# A minibinder against ribosomal protein S7

The target was 40S ribosomal protein S7 from Pentapetalae.

Target sequence: MYTSRRKIQKDKDAEPSEFEETVAQALFDLENTNQELKSDLKDLFINSAVQIDVSGNRKAVVIHVPYRLRKAFRKIHLRLVRELEKKFSGKDVVLIATRRIVRPPKKGFCCAATPLPHTYCCA

Starting binder: DDDEEIRFIIRILRRTLEQENSKRFQLVEIIFYREGPGGESFWILIVIVRDEDGNYYYYFVFKI

Folding the sequences together gives this model.
């Protein structure tokens, strides 16, 4: 089929939307044009992509990545998003990975991982 | 300034969850920091969310 389809894997038998195909195509194009990212992007894919209105004038492209791949995406995030912003000019690009937790997180779970000294609790 | 950026990222997450889920949710905890080489960095947020069924989720959010 199309090689850009390798960059998006939806759960179950869902079909990618036009926007998701556009994002997948952008990732495929980037893999072919940027030699530094080529090897990193070869084995990577996304689960979905959506465009949302954040405020009246601001739109964001939210890319859902598989939790297992989050470290690989984190490694290349700076380079990847810079190139994606060139293709989606005027939009913010955000990568999101999610994982369901079987039990509520315990206190020490977050403390050792942050380089910043503060944590917010939201209502 | 950093507070505005974090609030913007959280707004993105909220809007995404509202669009993709009809369930109500509560943001339980947010940990954020910048990561990257030298003067080039991006935000990493670890957000814990609880839905109305009592399920907890980690959201790892990356944004320049």
């Amino acid at each position: 089929m199309y090689t850009s389809r390798r960059k998006i894997q939806k759960d179950k038998d869902a079909e990618p939307s036009e926007f998701e195909e556009t994002v997948a195509q952008a990732l495929f194009d980037l893999e072919n044009t940027n030699q530094e990212l080529k090897s990193d992007l070869k084995d990577l894919f996304i689960n979905s992509a959506v465009q949302i209105d954040v405020s009246g004038n601001r739109k964001a492209v939210v890319i859902h990545v598989p939790y297992r791949l989050r470290k690989a995406f984190r490694k290349i995030h700076l380079r990847l998003v810079r190139e994606l912003e060139k293709k989606f000019s005027g939009k913010d690009v955000v990568l999101i990975a999610t994982r369901r937790i079987v039990r509520p997180p315990k206190k020490g779970f977050c403390c050792a991982a942050t380089p910043l000294p503060h944590t917010y609790c939201c209502a | 300034d950093d507070d505005e950026e974090i609030r913007f990222i959280i707004r993105i997450l909220r809007r995404t969850l509202e669009q993709e889920n009809s369930k109500r949710f509560q943001l339980v905890e947010i940990i954020f920091y910048r990561e990257g080489p030298g003067g080039e960095s991006f935000w990493i947020l670890i957000v814990i969310v609880r839905d109305e069924d009592g399920n907890y989720y980690y959201y790892f959010v990356f944004k320049i």

All structures and effects on binding were computed by a prediction model, not measured.

## The third strand and its surroundings

The first design carried Y58->E. In the binder's third strand, Y58 had hydrogen-bonded through its backbone to the target's T98 and R99 and rested against I101 and F109. The complex was predicted to form more readily, and this design became the reference. E58 kept the backbone pairing with R99 and added a salt bridge to it, which probably outweighed the lost T98 and F109 contacts.

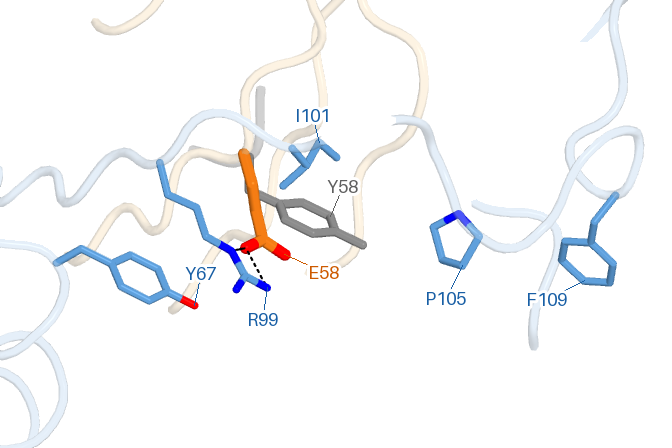
Y58->E near the target's Y67, R99, I101 and F109, with the old side chain gray, the new one orange and target residues blue. Here and below, any dashes link polar atoms that lie close in one sampled model; the description keeps to bonds found in a majority of the models.

Next came I31->V in the first strand, where I31 had no lasting target contact, and V61->I in the third, where V61 touched the target's I96. The pair was computed to be inconsequential and, like all mutations that brought no gain, was dropped. I61 still met I96, suggesting room for one more carbon.

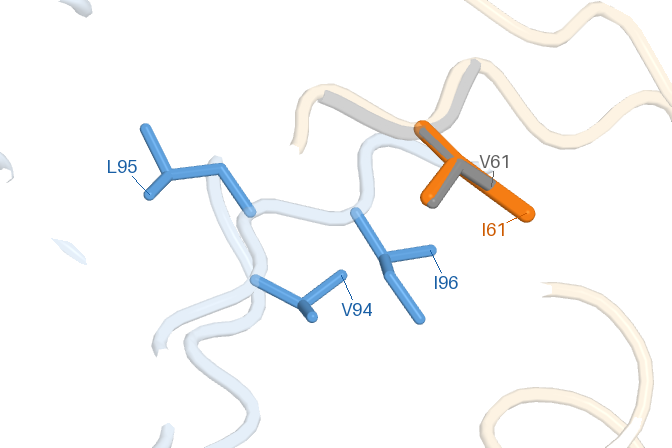
V61->I beside the target's V94, L95 and I96.

I6->S in the helix and E29->D in the first strand replaced residues with no steady hold on the target. Predicted binding fell. Neither new residue made contact, though the binder's K63 now lay near the target's like-charged R58. The cause was unclear.

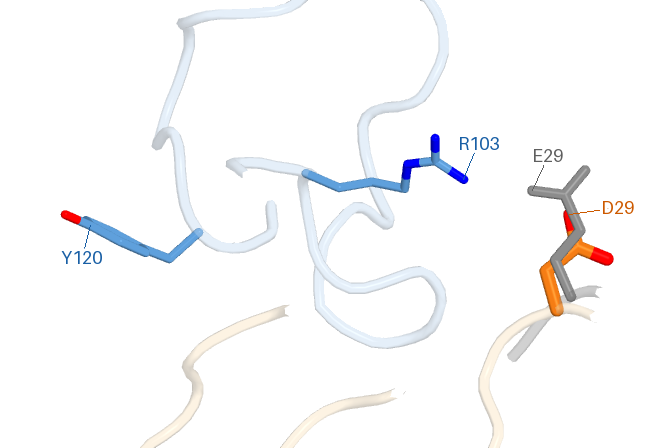
E29->D with the target's R103 and Y120.

V61->F returned to the valine lying against the target's I96. The modelled grip was far looser than the reference's. F61 reached both V94 and I96, while the binder's I12 lost V94, so the ring may have crowded the helix out of their shared hydrophobic patch.

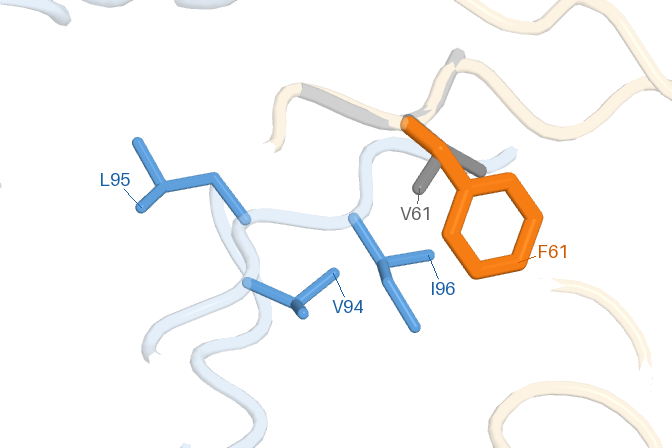
V61->F against the target's V94, L95 and I96.

D3->H changed a helix residue with no steady contact, and K63->N a third-strand lysine that touched the target's V94 and formed a salt bridge with D92. Together they were expected to weaken the complex. N63 kept only V94, making the lost charge pair a plausible, though not isolated, cause.

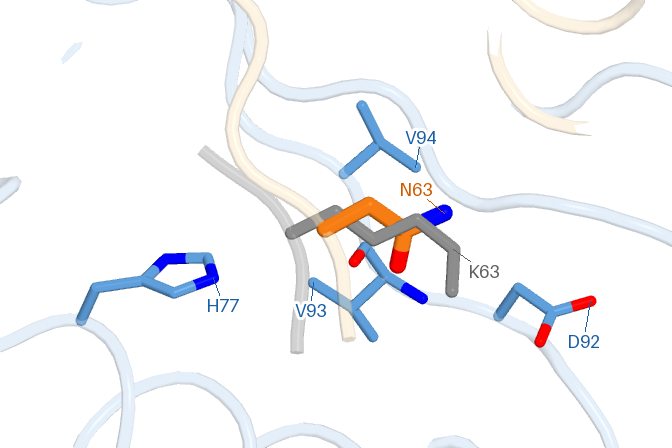
K63->N near the target's D92, V93 and V94.

Y57->I and E58->R altered neighbours that had engaged the target's R100 and, for E58, R99 and I101. The complex was predicted to form far less readily, and no reliable pose emerged. Arginine facing R99 could have turned attraction into repulsion, although Y57->I may have contributed.

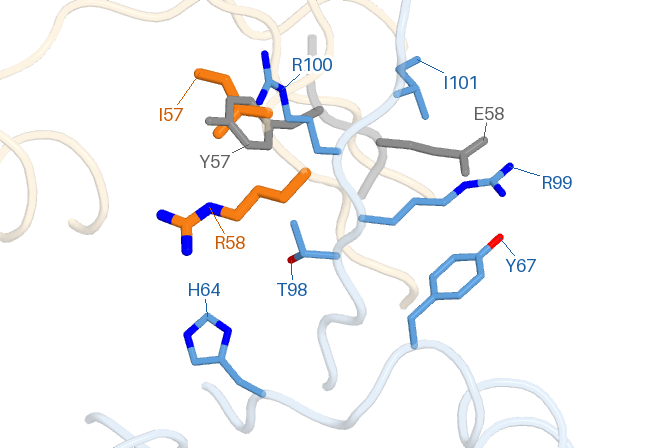
E58->R and Y57->I laid onto the earlier design's pose, near the target's T98, R99, R100 and I101.

I30->A shortened a first-strand residue without steady contacts, while Y59->F removed the hydroxyl from a ring lying on the target's I96 and T98. The computed verdict was neutral. A30 only grazed Y120 and F59 kept both partners, so the hydroxyl seemed dispensable.

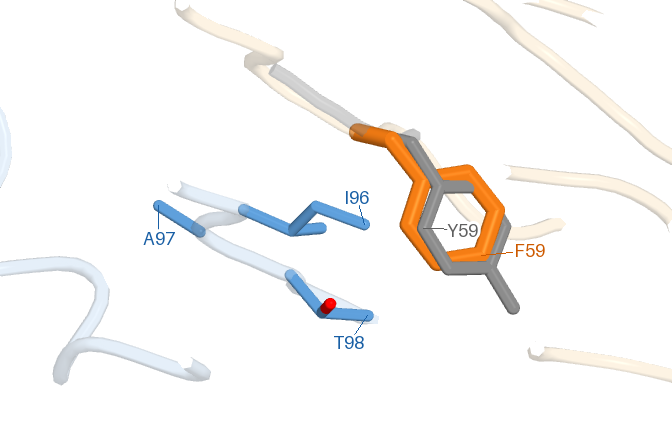
Y59->F over the target's I96, A97 and T98.

## The helix and the start of the third strand

R15->H replaced a helix arginine that hydrogen-bonded to the backbone of the target's V54. Predicted binding was reduced. H15 leaned on I52 instead, probably too short to preserve the bond.

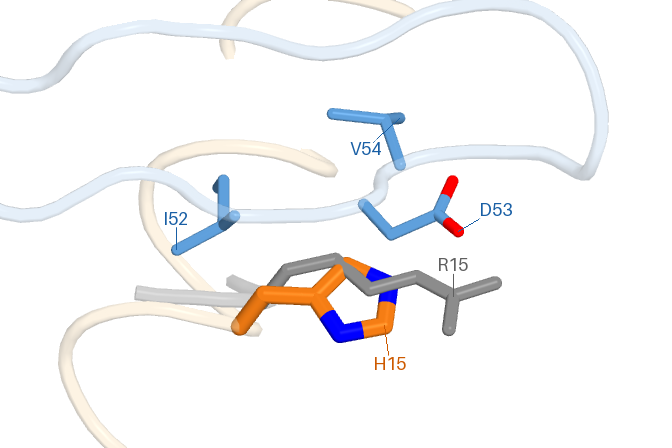
R15->H beside the target's I52, D53 and V54.

Y57->Q exchanged the ring resting on the target's R100. The binder was predicted to hold about as tightly as the reference. Q57 also lay against R100, suggesting that this contact needed no aromatic group.

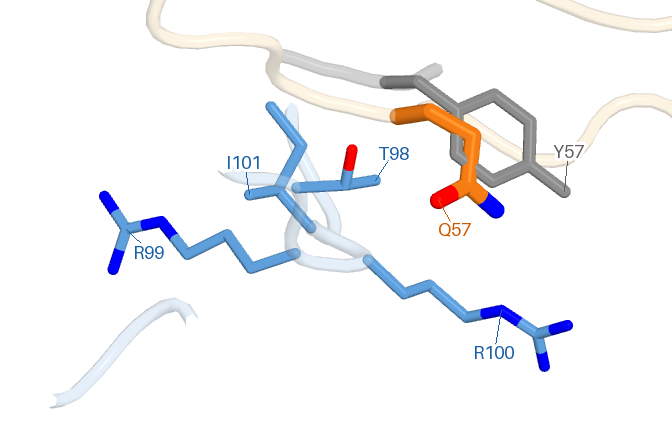
Y57->Q near the target's T98, R99, R100 and I101.

Y56->D was paired with V61->E. Y56 had shared a backbone hydrogen bond with the target's I101 and touched R103 and P104, while V61 met I96. The mutations were expected to weaken the complex greatly, and the model found no dependable arrangement. Both put charge against largely nonpolar surfaces, so either could have been responsible.

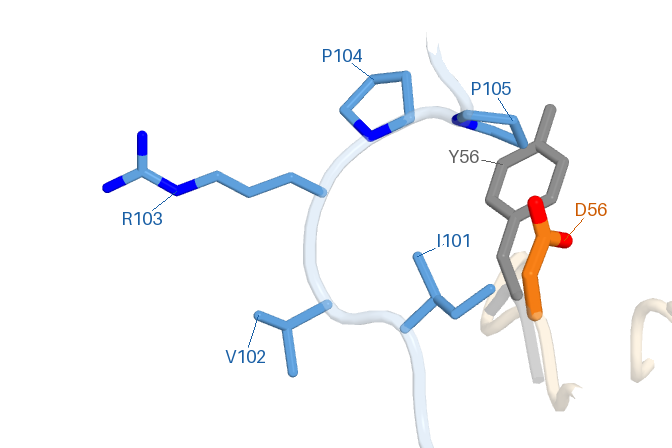
Y56->D by the target's loop from I101 to P105.

## The face along the target's R70 and R74

I6->F changed a helix position with no steady contact, and F62->V shrank a third-strand residue that touched the target's R74, H77 and L95. The complex was predicted to form less readily. F6 made no contact, and V62 kept H77 and the backbone bond to L95 but lost the other packing. Valine may have been too short to span the site.

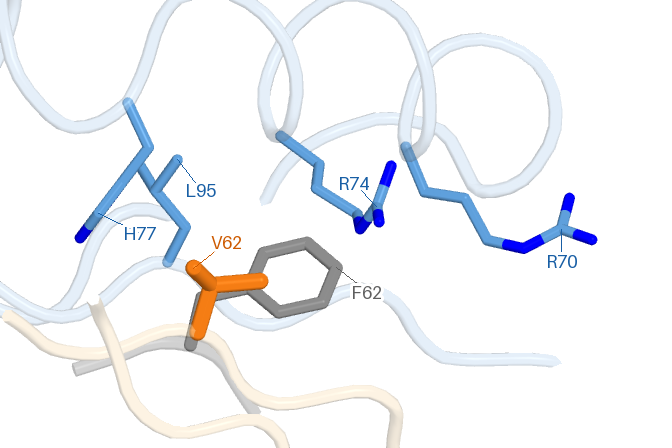
F62->V among the target's R70, R74, H77 and L95.

R50->E, at a second-strand position without steady contacts, accompanied F60->D. F60 had lain against the target's Y67 and R70 and paired with the A97 backbone. The variant was computed to be beneficial and became the reference. D60 kept that pairing and formed a salt bridge with R70, while the binder's E58 gained a hydrogen bond to Y67. Charge complementarity was the likely reason, though E50 might also have helped from a distance.

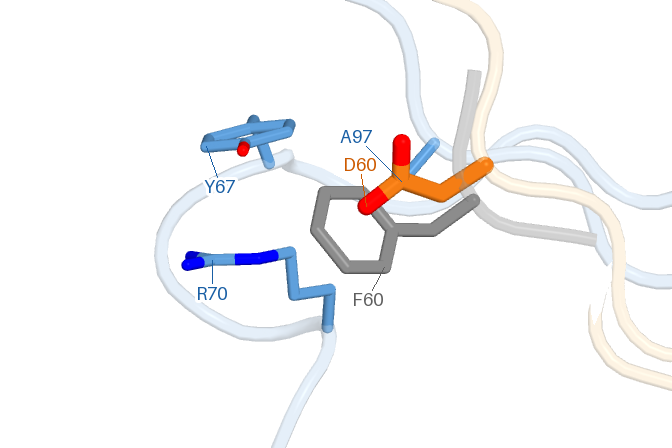
F60->D near the target's Y67, R70 and A97.

Y33->M changed a first-strand residue that only brushed the target's R74, and E58->Y replaced the glutamate bonded to Y67 and R99. Predicted binding dropped sharply. M33 likewise grazed R74, while Y58 rested on Y67 and I101 without the Y67 hydrogen bond or R99 salt bridge. Although the mutations were not separated, this agreed with the first design's preference for glutamate.

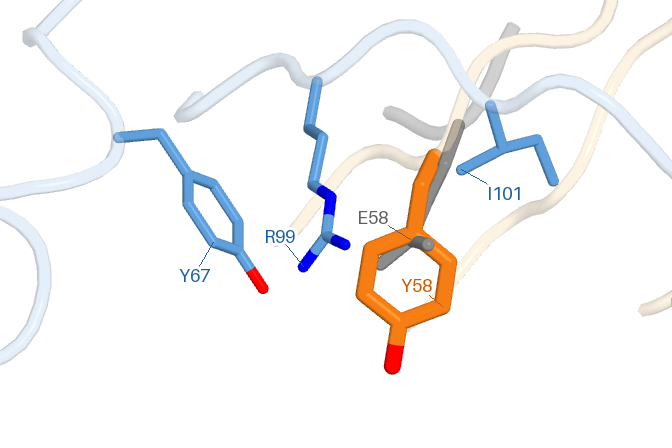
E58->Y with the target's Y67, R99 and I101.

E20->Y replaced a helix residue hydrogen-bonded to the target's H64, and D60->F the partner of the target's R70. The modelled grip was looser than the reference's. Y20 still touched H64 but bonded to S48. F60 regained its old packing, at the cost of the salt bridge and the bond from the binder's E58 to Y67. This again pointed to aspartate at 60, though Y20 could have shared the blame.

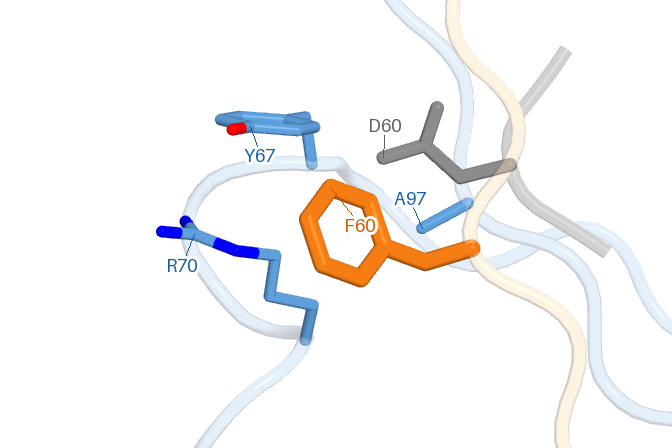
D60->F beside the target's Y67, R70 and A97.

## The flanks and the binder's C-terminus

I31->R put a charge at a first-strand position with no persistent contact. It was expected to leave the complex unchanged. R31 found no steady partner either, which probably explained the tolerance.

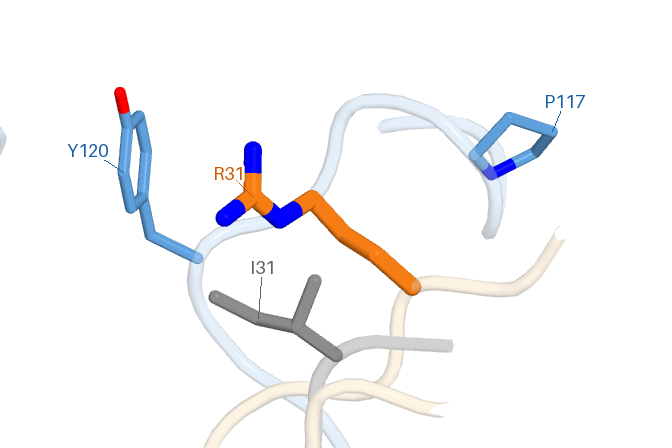
I31->R with the target's P117 and Y120.

F62->Q and I64->Q made the binder's end more polar. F62 had touched the target's R70, R74, H77 and L95, and I64 its L78 and V81. The complex was predicted to form more readily, and this design became the reference. Q62 stayed against R74 and L95 and hydrogen-bonded to H77 and the R70 backbone. Q64 kept L78 and bonded through its backbone to H77. The binder's Y33 and D60 also gained a hydrogen bond and a salt bridge, respectively, to R74. This polar network probably explained the gain, which could not be assigned to either mutation alone.

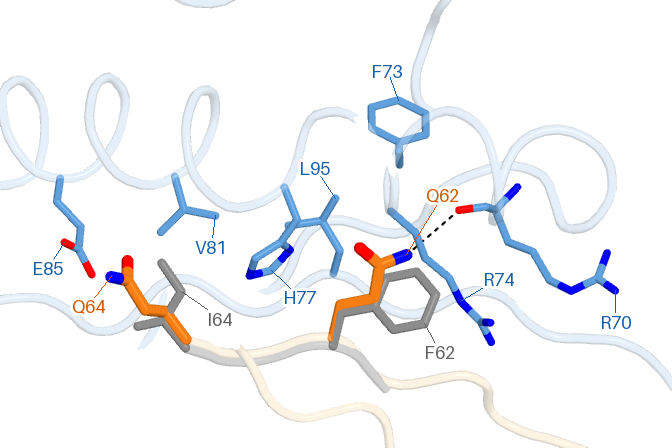
F62->Q and I64->Q near the target's R70, R74, H77, V81 and L95.

E20->M and Y33->Q replaced the hydrogen-bond partners of the target's H64 and R74. The computed effect was negligible, and the reference stood. M20 scarcely reached H64 and Q33 had no steady contact, so both bonds seemed expendable, unless a new one from the binder's Y56 to the target's R103 compensated.

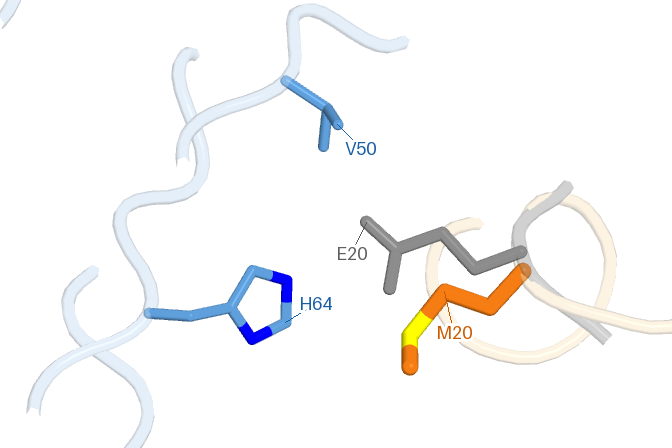
E20->M near the target's V50 and H64.

## The complex as a whole

The best design carried R50->E, Y58->E, F60->D, F62->Q and I64->Q, and was predicted to bind far better than the starting binder, with a confidently modelled interface.

Final binder: DDDEEIRFIIRILRRTLEQENSKRFQLVEIIFYREGPGGESFWILIVIVEDEDGNYYEYDVQKQ

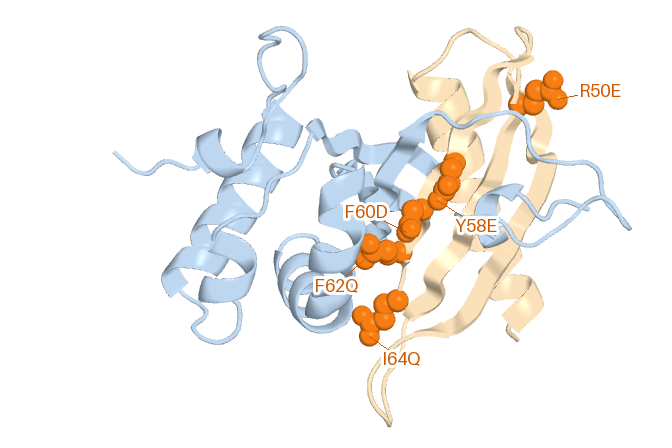
The final complex, with the target pale blue, the binder pale orange and side chains that differ from the start as orange spheres.

The predictions favored a binder whose third strand paired, through backbone positions 56, 58, 60 and 62, with the target's I101, R99, A97 and L95. Toward the target's arginine-rich face, they favored glutamate at 58 for R99 and Y67, aspartate at 60 for R70 and R74, and glutamines at 62 and 64, tested together, near H77. On the strand's other side, they favored an aromatic ring at 59 and valine or isoleucine at 61 against I96, with K63 paired to the target's D92. The binder's helix completed the interface with F8 and I12 on the patch around the target's V54 and R15 bonded to its backbone. Binder positions 31 and 57 tolerated some change.

The predictions argued against phenylalanine at 61, histidine at 15 and tyrosine at 58. Less certainly, because the evidence came from paired mutations, they also disfavored arginine at 58, phenylalanine at 60, valine at 62, loss of the charge at 63, and acidic residues at 56 or 61. Negative charge appeared useful where it met a target arginine, provided the hydrophobic contacts stayed intact.